# Designing a nanobody against a STAS domain-containing protein

The target is a STAS domain-containing protein from *Nonomuraea*.

Target sequence: MLRVTVRRDRSAVVVALKGELDLHTQPLAEDAFAQVLTETAPHPSGVIADLSELTFCDSTGLSALISARHRLAADGRPLVLAGVHDRVTQVLSLTGLDRVFGCYATVAEAASALDQDG

Starting nanobody, numbered sequentially along the chain: QVQLQESGGGLVQPGGSLRLSCAASGRIFRINISSWFRQAPGKEREFVAVALLGSDYTFYADSVQGRFTVSRDDAKNTVYLQMNSLKPEDTAVYYCAILAFSPRRGEYLYWGQGTQVTVSS

Predicted complex (target, then binder):
């Protein structure tokens, strides 16, 4: 099961993912990121995927995050990851995907980084 | 008992091209993410490129963007790295990595043995 919430934190939009991100739940995450692309005003400085309460993520879940990054980048909005912990950090590092994403320990750190980039 | 083997490396002059292949042997159920890394002597392994299964999405390190292209042949379980406009800085052992699903292991990352690319005049 996956629960997805969307909120603002300063000039960034935070998409929080709670639970399991996999083949069965990825449409919920995709829908949330699609809503950010269409409904968010004023235009955000970037989008933060908050993974702090993500309990499971397989390669399908990672692919969904990469696809969201690609779509957001095409719209001029970076996607960064916050709350990356033990297992997710390990998978990102071992696949090289930590080079694709900016990764931060907390939402506050991610938001600060996005403000500096403008 | 999955094994990955890279091939296609060699010695090439600056400005030249090489195509690397990464062939998977053994049984794998699903490859979702394939990546290329490289490691020069005395340096840490660095990311080169990643491709997603079932989409056109690829992502490249800044140092190779516009010069390298990843492609795949799913019928042959093979991933390719086309390297154009090669520079001496591209000299390294190149590795492929495949993140694949196994019911007994879950997500598992397989590494190839590496192939040497040397760019020098």
């Amino acid at each position: 099961m996956l629960r997805v919430t969307v909120r603002r934190d300063r000039s960034a939009v935070v998409v929080a993912l709670k639970g399991e991100l996999d083949l069965h739940t990825q449409p919920l995450a995709e829908d949330a990121f699609a809503q950010v692309l269409t409904e968010t005003a004023p235009h955000p400085s970037g989008v933060i995927a908050d993974l702090s309460e993500l309990t499971f993520c397989d390669s399908t879940g990672l692919s969904a995050l990469i696809s969201a990054r690609h779509r957001l980048a095409a719209d001029g909005r970076p996607l960064v990851l916050a709350g990356v912990h033990d297992r997710v950090t390990q998978v990102l590092s071992l696949t090289g995907l930590d080079r694709v994403f900016g990764c931060y320990a907390t939402v506050a750190e991610a938001a600060s980084a996005l403000d500096q980039d403008g | 008992q999955v094994q990955l083997q890279e091939s296609g490396g060699g010695l090439v002059q600056p400005g030249g091209s090489l195509r690397l292949s990464c062939a998977a042997s053994g049984r794998i159920f699903r490859i979702n993410i394939s990546s290329w890394f490289r490691q020069a002597p005395g340096k840490e392994r660095e990311f080169v490129a990643v491709a997603l299964l079932g989409s056109d999405y690829t992502f490249y390190a800044d140092s190779v963007q516009g010069r390298f292209t990843v492609s795949r042949d799913d019928a042959k379980n093979t991933v390719y790295l086309q390297m154009n406009s090669l520079k001496p800085e591209d000299t390294a052992v190149y590795y492929c990595a495949i993140l694949a699903f196994s019911p007994r292991r879950g997500e598992y990352l397989y590494w190839g043995q590496g192939t040497q690319v040397t760019v020098s005049s």

All structures here are computed, and every change in binding is a prediction rather than a measurement.

## CDR1 and the loops beside it

Trial 1 makes the change Leu99→Ile in the binder's CDR3. The baseline, meaning the best design so far, is the starting nanobody, which has no reliable modelled position on the target and so no contacts to assign. The change is predicted to be neutral for binding. Rearranging the branches of this side chain leaves the docking uncertain, and the baseline stays.

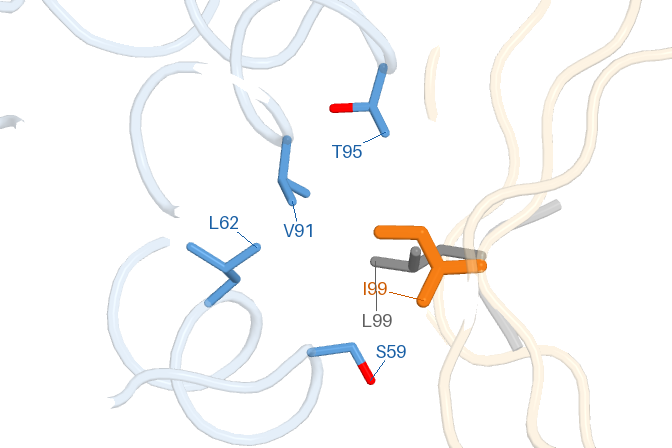
Leu99→Ile near target Ser59, Leu62, Val91 and Thr95, with the old side chain gray, the new one orange and target residues blue. Dashes in these pictures mark polar contacts in a single prediction; the text counts only contacts that most of the models share.

Trial 2 introduces Ile33→Tyr in CDR1, where the isoleucine has no established partner. One would expect this variant to bind more weakly than the baseline. The ring may be too bulky, but no dependable structure is available to show it.

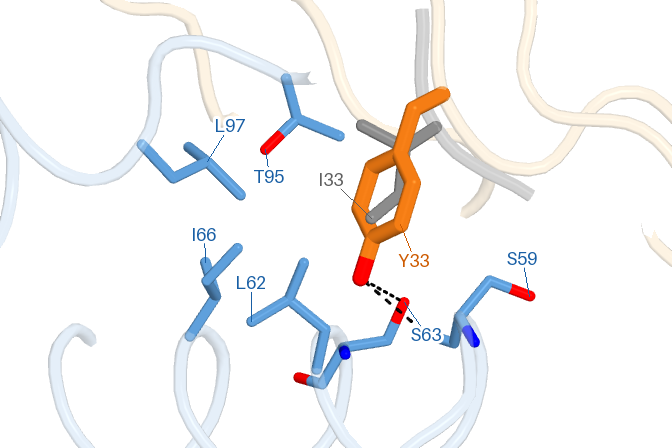
Ile33→Tyr with target Ser59, Leu62, Ile66 and Thr95.

Trial 3 pairs Ile33→Gln with Leu109→Asp in CDR3, again without known contacts. Predicted binding worsens. Both changes replace a hydrophobic side chain with a polar one, but the complex remains unsettled and neither can be singled out.

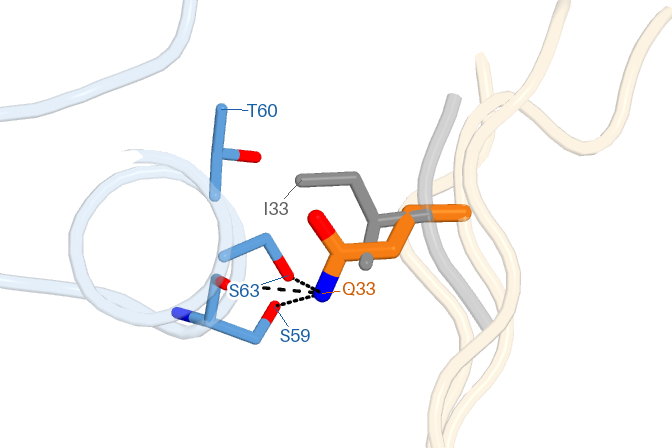
Ile33→Gln near target Ser59, Thr60 and Ser63, with the earlier binder superposed on the variant.

Trial 4 returns to the unplaced CDR3 leucine with Leu99→Met. Applied to this binder, the change is predicted to be neutral. A more flexible hydrophobic chain does no more than isoleucine to define a binding mode, so leucine stays.

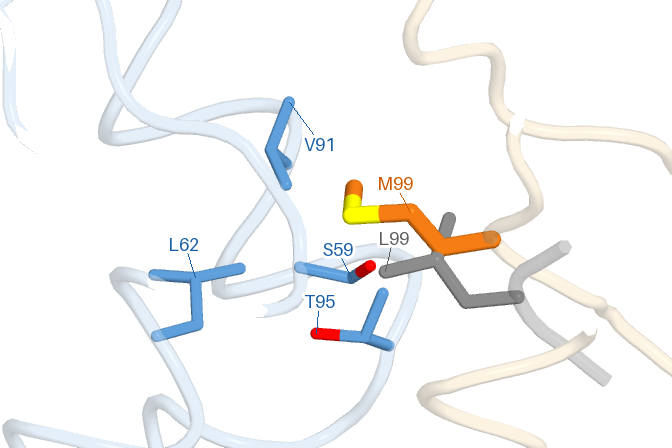
Leu99→Met with target Ser59, Leu62, Val91 and Thr95.

Trial 5 combines Asn32→Val in CDR1, Tyr57→Phe in CDR2 and Glu107→Lys in CDR3, none of which has assigned contacts. Compared with the baseline, the variant is expected to bind more weakly. It removes polar groups and reverses a charge, but its placement is too doubtful to reveal which matters.

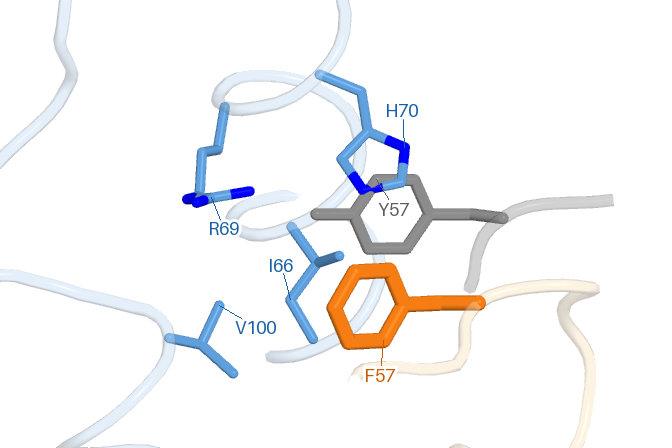
Tyr57→Phe with target Ile66, Arg69, His70 and Val100.

Trial 6 tests Ser35→Lys at another CDR1 position with no defined partner. Modelled binding worsens. A long, charged chain may be hard to fit where serine sat, although the docking is still unresolved.

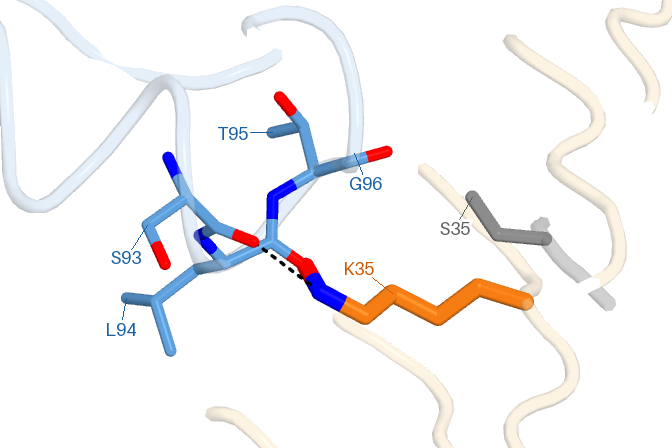
Ser35→Lys with target Ser93, Leu94, Thr95 and Gly96.

## CDR3 and its neighbors

Trial 7 makes Phe101→Arg in CDR3, where the phenylalanine's contacts are unknown. The change is predicted to be beneficial, and the variant becomes the baseline. The nanobody now takes up a definable position, yet Arg101 has no persistent contact with the target. The contacts therefore do not explain the gain, which may act indirectly through the shape of the loop.

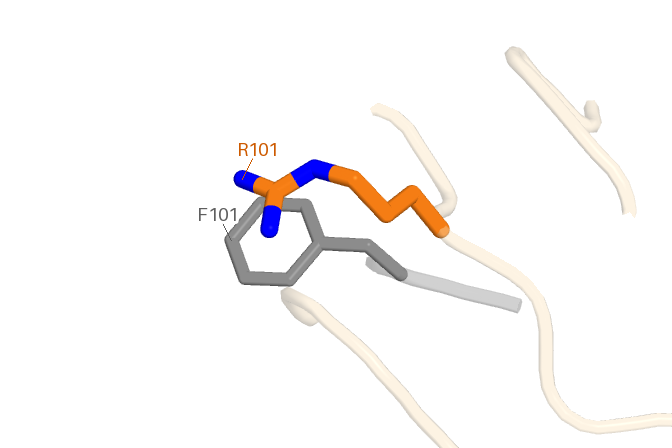
Phe101→Arg, with no target residue near enough to be drawn.

Trial 8 combines Tyr57→Lys, Glu107→Asp and Leu109→Phe. Tyr57 rests against target Ile66 and Val100 and hydrogen-bonds to target Arg69. Glu107 hydrogen-bonds to the side chain and backbone of target Ser59, close to the like charge of target Asp58, while Leu109 touches target Leu94. One would expect this variant to bind more tightly, and all three changes are carried forward.

Lys57 lies along target Ile66 and His70, Asp107 keeps the hydrogen bonds and packs against Asp58, and Phe109 covers Leu94. Elsewhere, binder Ile33 reaches target Leu62, binder Arg101 reaches target Leu23, and binder Phe59 trades target Arg99 for Ile66. Broader hydrophobic packing is a plausible reason, but this trial cannot apportion the credit.

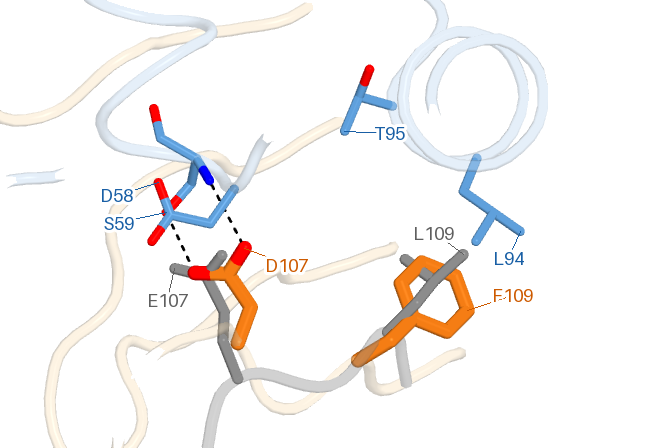
Glu107→Asp and Leu109→Phe with target Asp58, Ser59, Leu94 and Thr95.

Trial 9 introduces Ser35→Asn, Asp107→Asn and Phe109→Asn. In the baseline, Ser35 hydrogen-bonds to the backbone of target Thr95, Asp107 engages target Asp58 and Ser59, and Phe109 lies on target Leu94. Predicted binding worsens sharply, and the model can no longer place the nanobody reliably. Crowding at position 35 or loss of the ring at 109 could each be responsible.

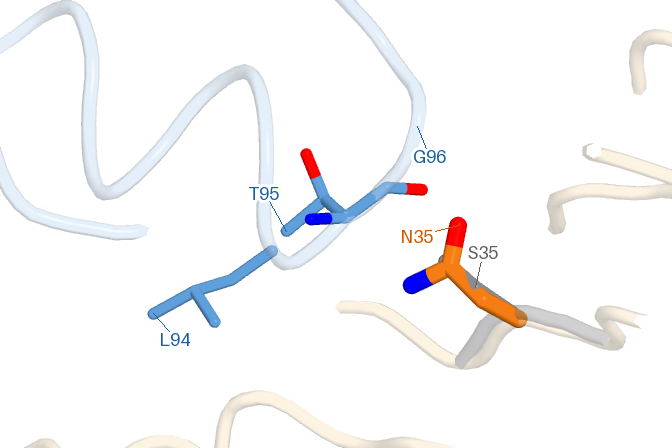
Ser35→Asn near target Leu94, Thr95 and Gly96, with the variant superposed on the earlier design.

Trial 10 pairs Asn32→Asp with Arg105→Gly. Asn32 hydrogen-bonds to target Ser59, while Arg105, in CDR3, forms salt bridges with target Glu20 and Asp22 and leans on target Phe56. Together the changes are predicted to be detrimental. Asp32 adds backbone hydrogen bonding with Ser59, but Gly105 makes no lasting contact. The nanobody shifts, drawing its Leu52 from target Ile66 toward Ser59 and Leu62. Removing a positive charge and adding a negative one probably suits this acidic region poorly.

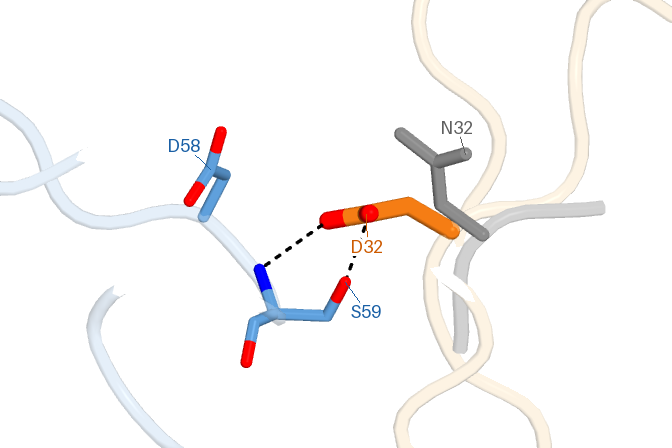
Asn32→Asp beside target Asp58 and Ser59, with the earlier binder superposed on the variant.

## CDR2 and the surface around target Leu94

Trial 11 makes Lys57→Ile, replacing a residue that lies against Ile66 and His70 on a target helix. The variant is expected to bind about as tightly as the baseline, so lysine stays. Isoleucine touches the same residues, suggesting that lysine's hydrocarbon stem matters more here than its charge.

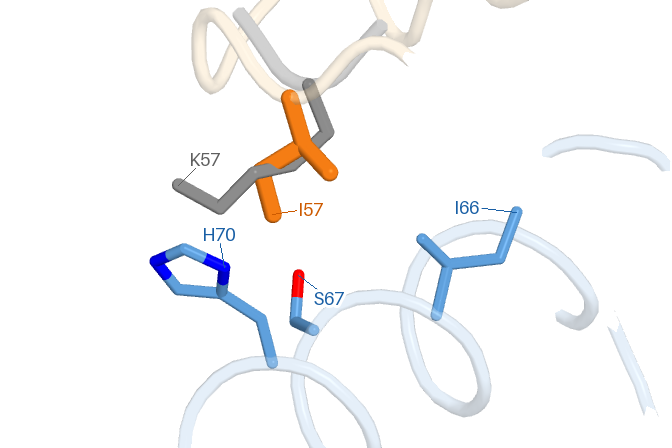
Lys57→Ile with target Ile66, Ser67 and His70.

Trial 12 tests Leu52→Ala in CDR2, where the leucine presses on target Ser63 and Ile66. Predicted binding improves, and alanine enters the baseline. Ala52 touches only Ile66, while binder Phe59 gains contact with target Arg69. The smaller side chain may let CDR2 settle better against the helix, which would make one residue's lost contact a benefit to its neighbors.

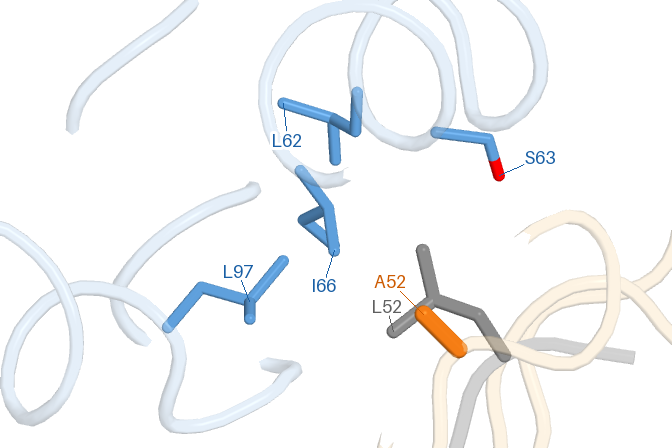
Leu52→Ala with target Leu62, Ser63, Ile66 and Leu97.

Trial 13 applies Phe109→Val to the ring lying on target Leu94. The change is predicted to be strongly detrimental. Valine still touches Leu94, but binder Ile33 loses target Ser59, and binder Arg105 loses its salt bridges to target Glu20 and Asp22. The ring may therefore help hold CDR3 in position, a job that a short, branched side chain cannot do.

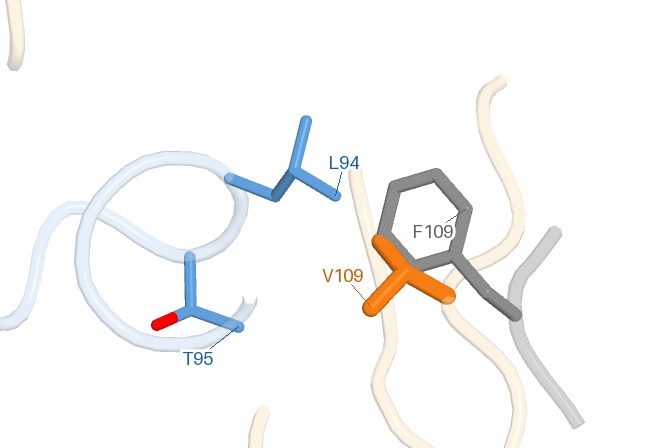
Phe109→Val with target Leu94 and Thr95.

Trial 14 combines Ser55→Leu and Lys57→Ile in CDR2. Ser55 has no stable partner, and Lys57 lies on target Ile66 and His70. One would expect tighter binding from this variant, and both changes join the baseline. Leu55 spreads over target Ser63, Ile66 and Ser67, while Ile57 keeps the lysine's partners. Because Lys57→Ile was neutral alone, the added packing of Leu55 is the likelier cause, though that earlier comparison preceded Leu52→Ala.

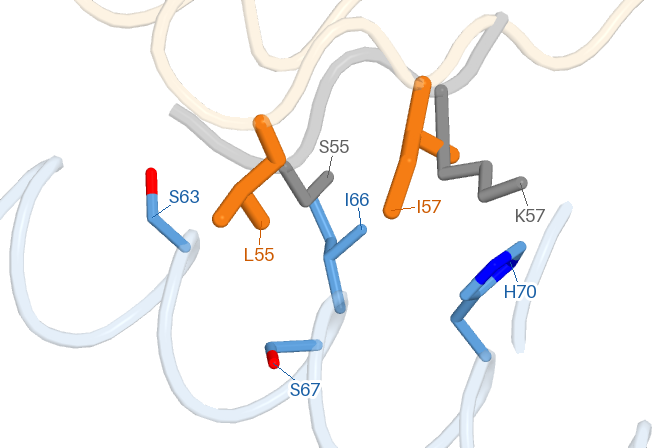
Ser55→Leu and Lys57→Ile with target Ser63, Ile66, Ser67 and His70.

## The target's helices and Asp58

Trial 15 makes Asp107→Asn. The aspartate hydrogen-bonds to target Ser59 but sits near the negative charge of target Asp58. Modelled binding holds, and the baseline is kept. Asn107 packs on Asp58 without the repulsion but gives up the bonds to Ser59, while binder Asn32 gains hydrogen bonds to the Ser59 backbone and to target Ser63. These effects may cancel. The result also suggests that this change was not the main problem in trial 9.

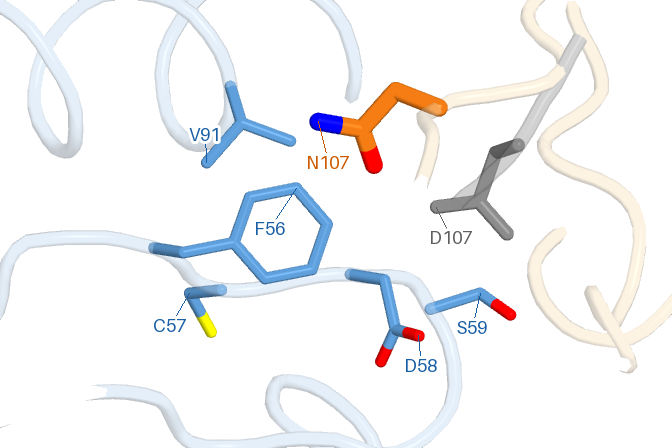
Asp107→Asn with target Phe56, Asp58, Ser59 and Val91.

Trial 16 tests Phe109→Tyr at the contact with target Leu94. The change is predicted to be neutral, so phenylalanine stays. Tyrosine presents a similar ring to Leu94, and its hydroxyl finds no partner on the target.

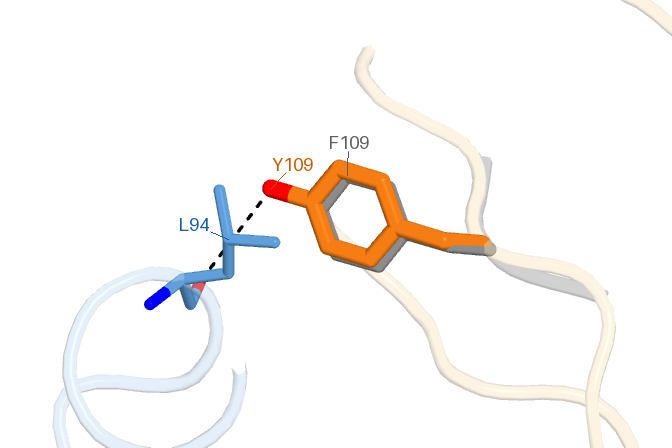
Phe109→Tyr with target Leu94.

Trial 17 pairs Ile57→His with Leu99→His. Ile57 touches target Ile66 and His70, and Leu99 touches target Ser59 and Thr95. The variant is expected to bind far more weakly than the baseline. His57 keeps the same partners, but His99 exchanges Ser59 for target Leu94. Despite some new contacts nearby, binder Ser35 loses its packing on Thr95 and binder Leu55 leaves target Ser63 and Ser67. A polar ring may fit poorly where Leu99 sat, but neither histidine is tested alone.

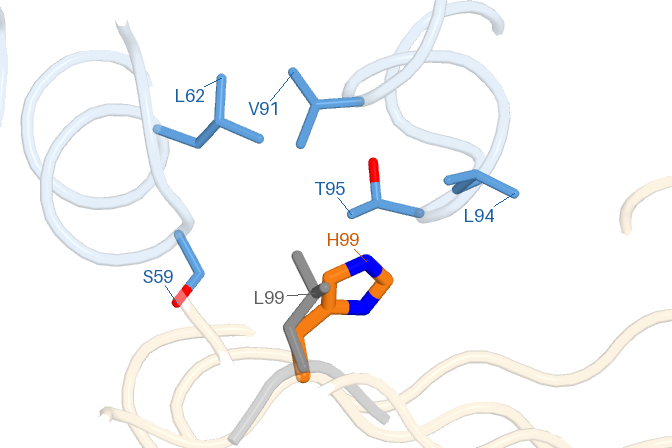
Leu99→His with target Ser59, Leu62, Val91, Leu94 and Thr95.

Trial 18 combines Phe59→Leu in CDR2 with Phe109→Trp. Binder Phe59 lies against target Ile66, Arg69 and Val100, and Phe109 against target Leu94. Predicted binding worsens greatly. Leu59 retains those partners and Trp109 extends to target Thr95, but binder Ile33 and Leu99 both lose Thr95, and binder Leu55 loses target Ser67. Tryptophan may crowd out its neighbors, or leucine may fill its site less well; the trial does not separate the two.

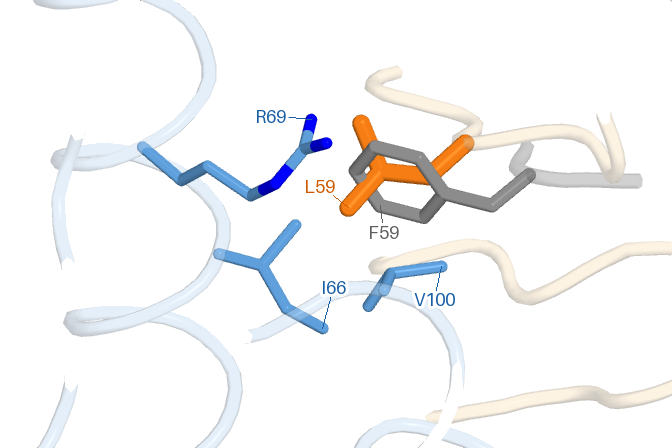
Phe59→Leu with target Ile66, Arg69 and Val100.

## What the target favors

The best design is that of trial 14, carrying Leu52→Ala, Ser55→Leu, Tyr57→Ile, Phe101→Arg, Glu107→Asp and Leu109→Phe. It has a confidently modelled interface and is predicted to bind far better than the starting nanobody.

Final sequence: QVQLQESGGGLVQPGGSLRLSCAASGRIFRINISSWFRQAPGKEREFVAVAALGLDITFYADSVQGRFTVSRDDAKNTVYLQMNSLKPEDTAVYYCAILARSPRRGDYFYWGQGTQVTVSS

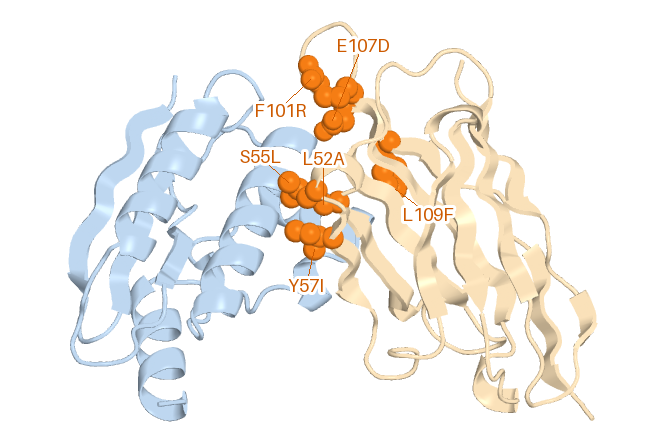
The final complex, with the target pale blue, the binder pale orange and side chains that differ from the start shown as orange spheres.

Along the target helix bearing Ser63, Ile66 and His70, the predictions favor hydrophobic packing from CDR2: a small alanine at binder position 52, leucine at 55, isoleucine or lysine at 57, and the retained phenylalanine at 59. The target stretch from Leu94 to Arg99 meets binder Ile33, Ser35, Val50 and Leu99, along with framework residues Phe37 and Phe47. Serine at 35 supplies a hydrogen bond to the target backbone, and phenylalanine or tyrosine at 109 suits target Leu94.

On the polar side, the favored design has Arg105 facing target Glu20 and Asp22, with Asn32 and Asp107 hydrogen-bonding to target Ser59; asparagine serves about as well at 107. Arginine is preferred to phenylalanine at 101, for reasons the contacts leave open.

The predictions argue against valine at 109, tyrosine at 33 and lysine at 35. They also caution against losing Arg105, placing histidine at 57 or 99, and using leucine at 59 or tryptophan at 109, although those changes are seen only in combinations.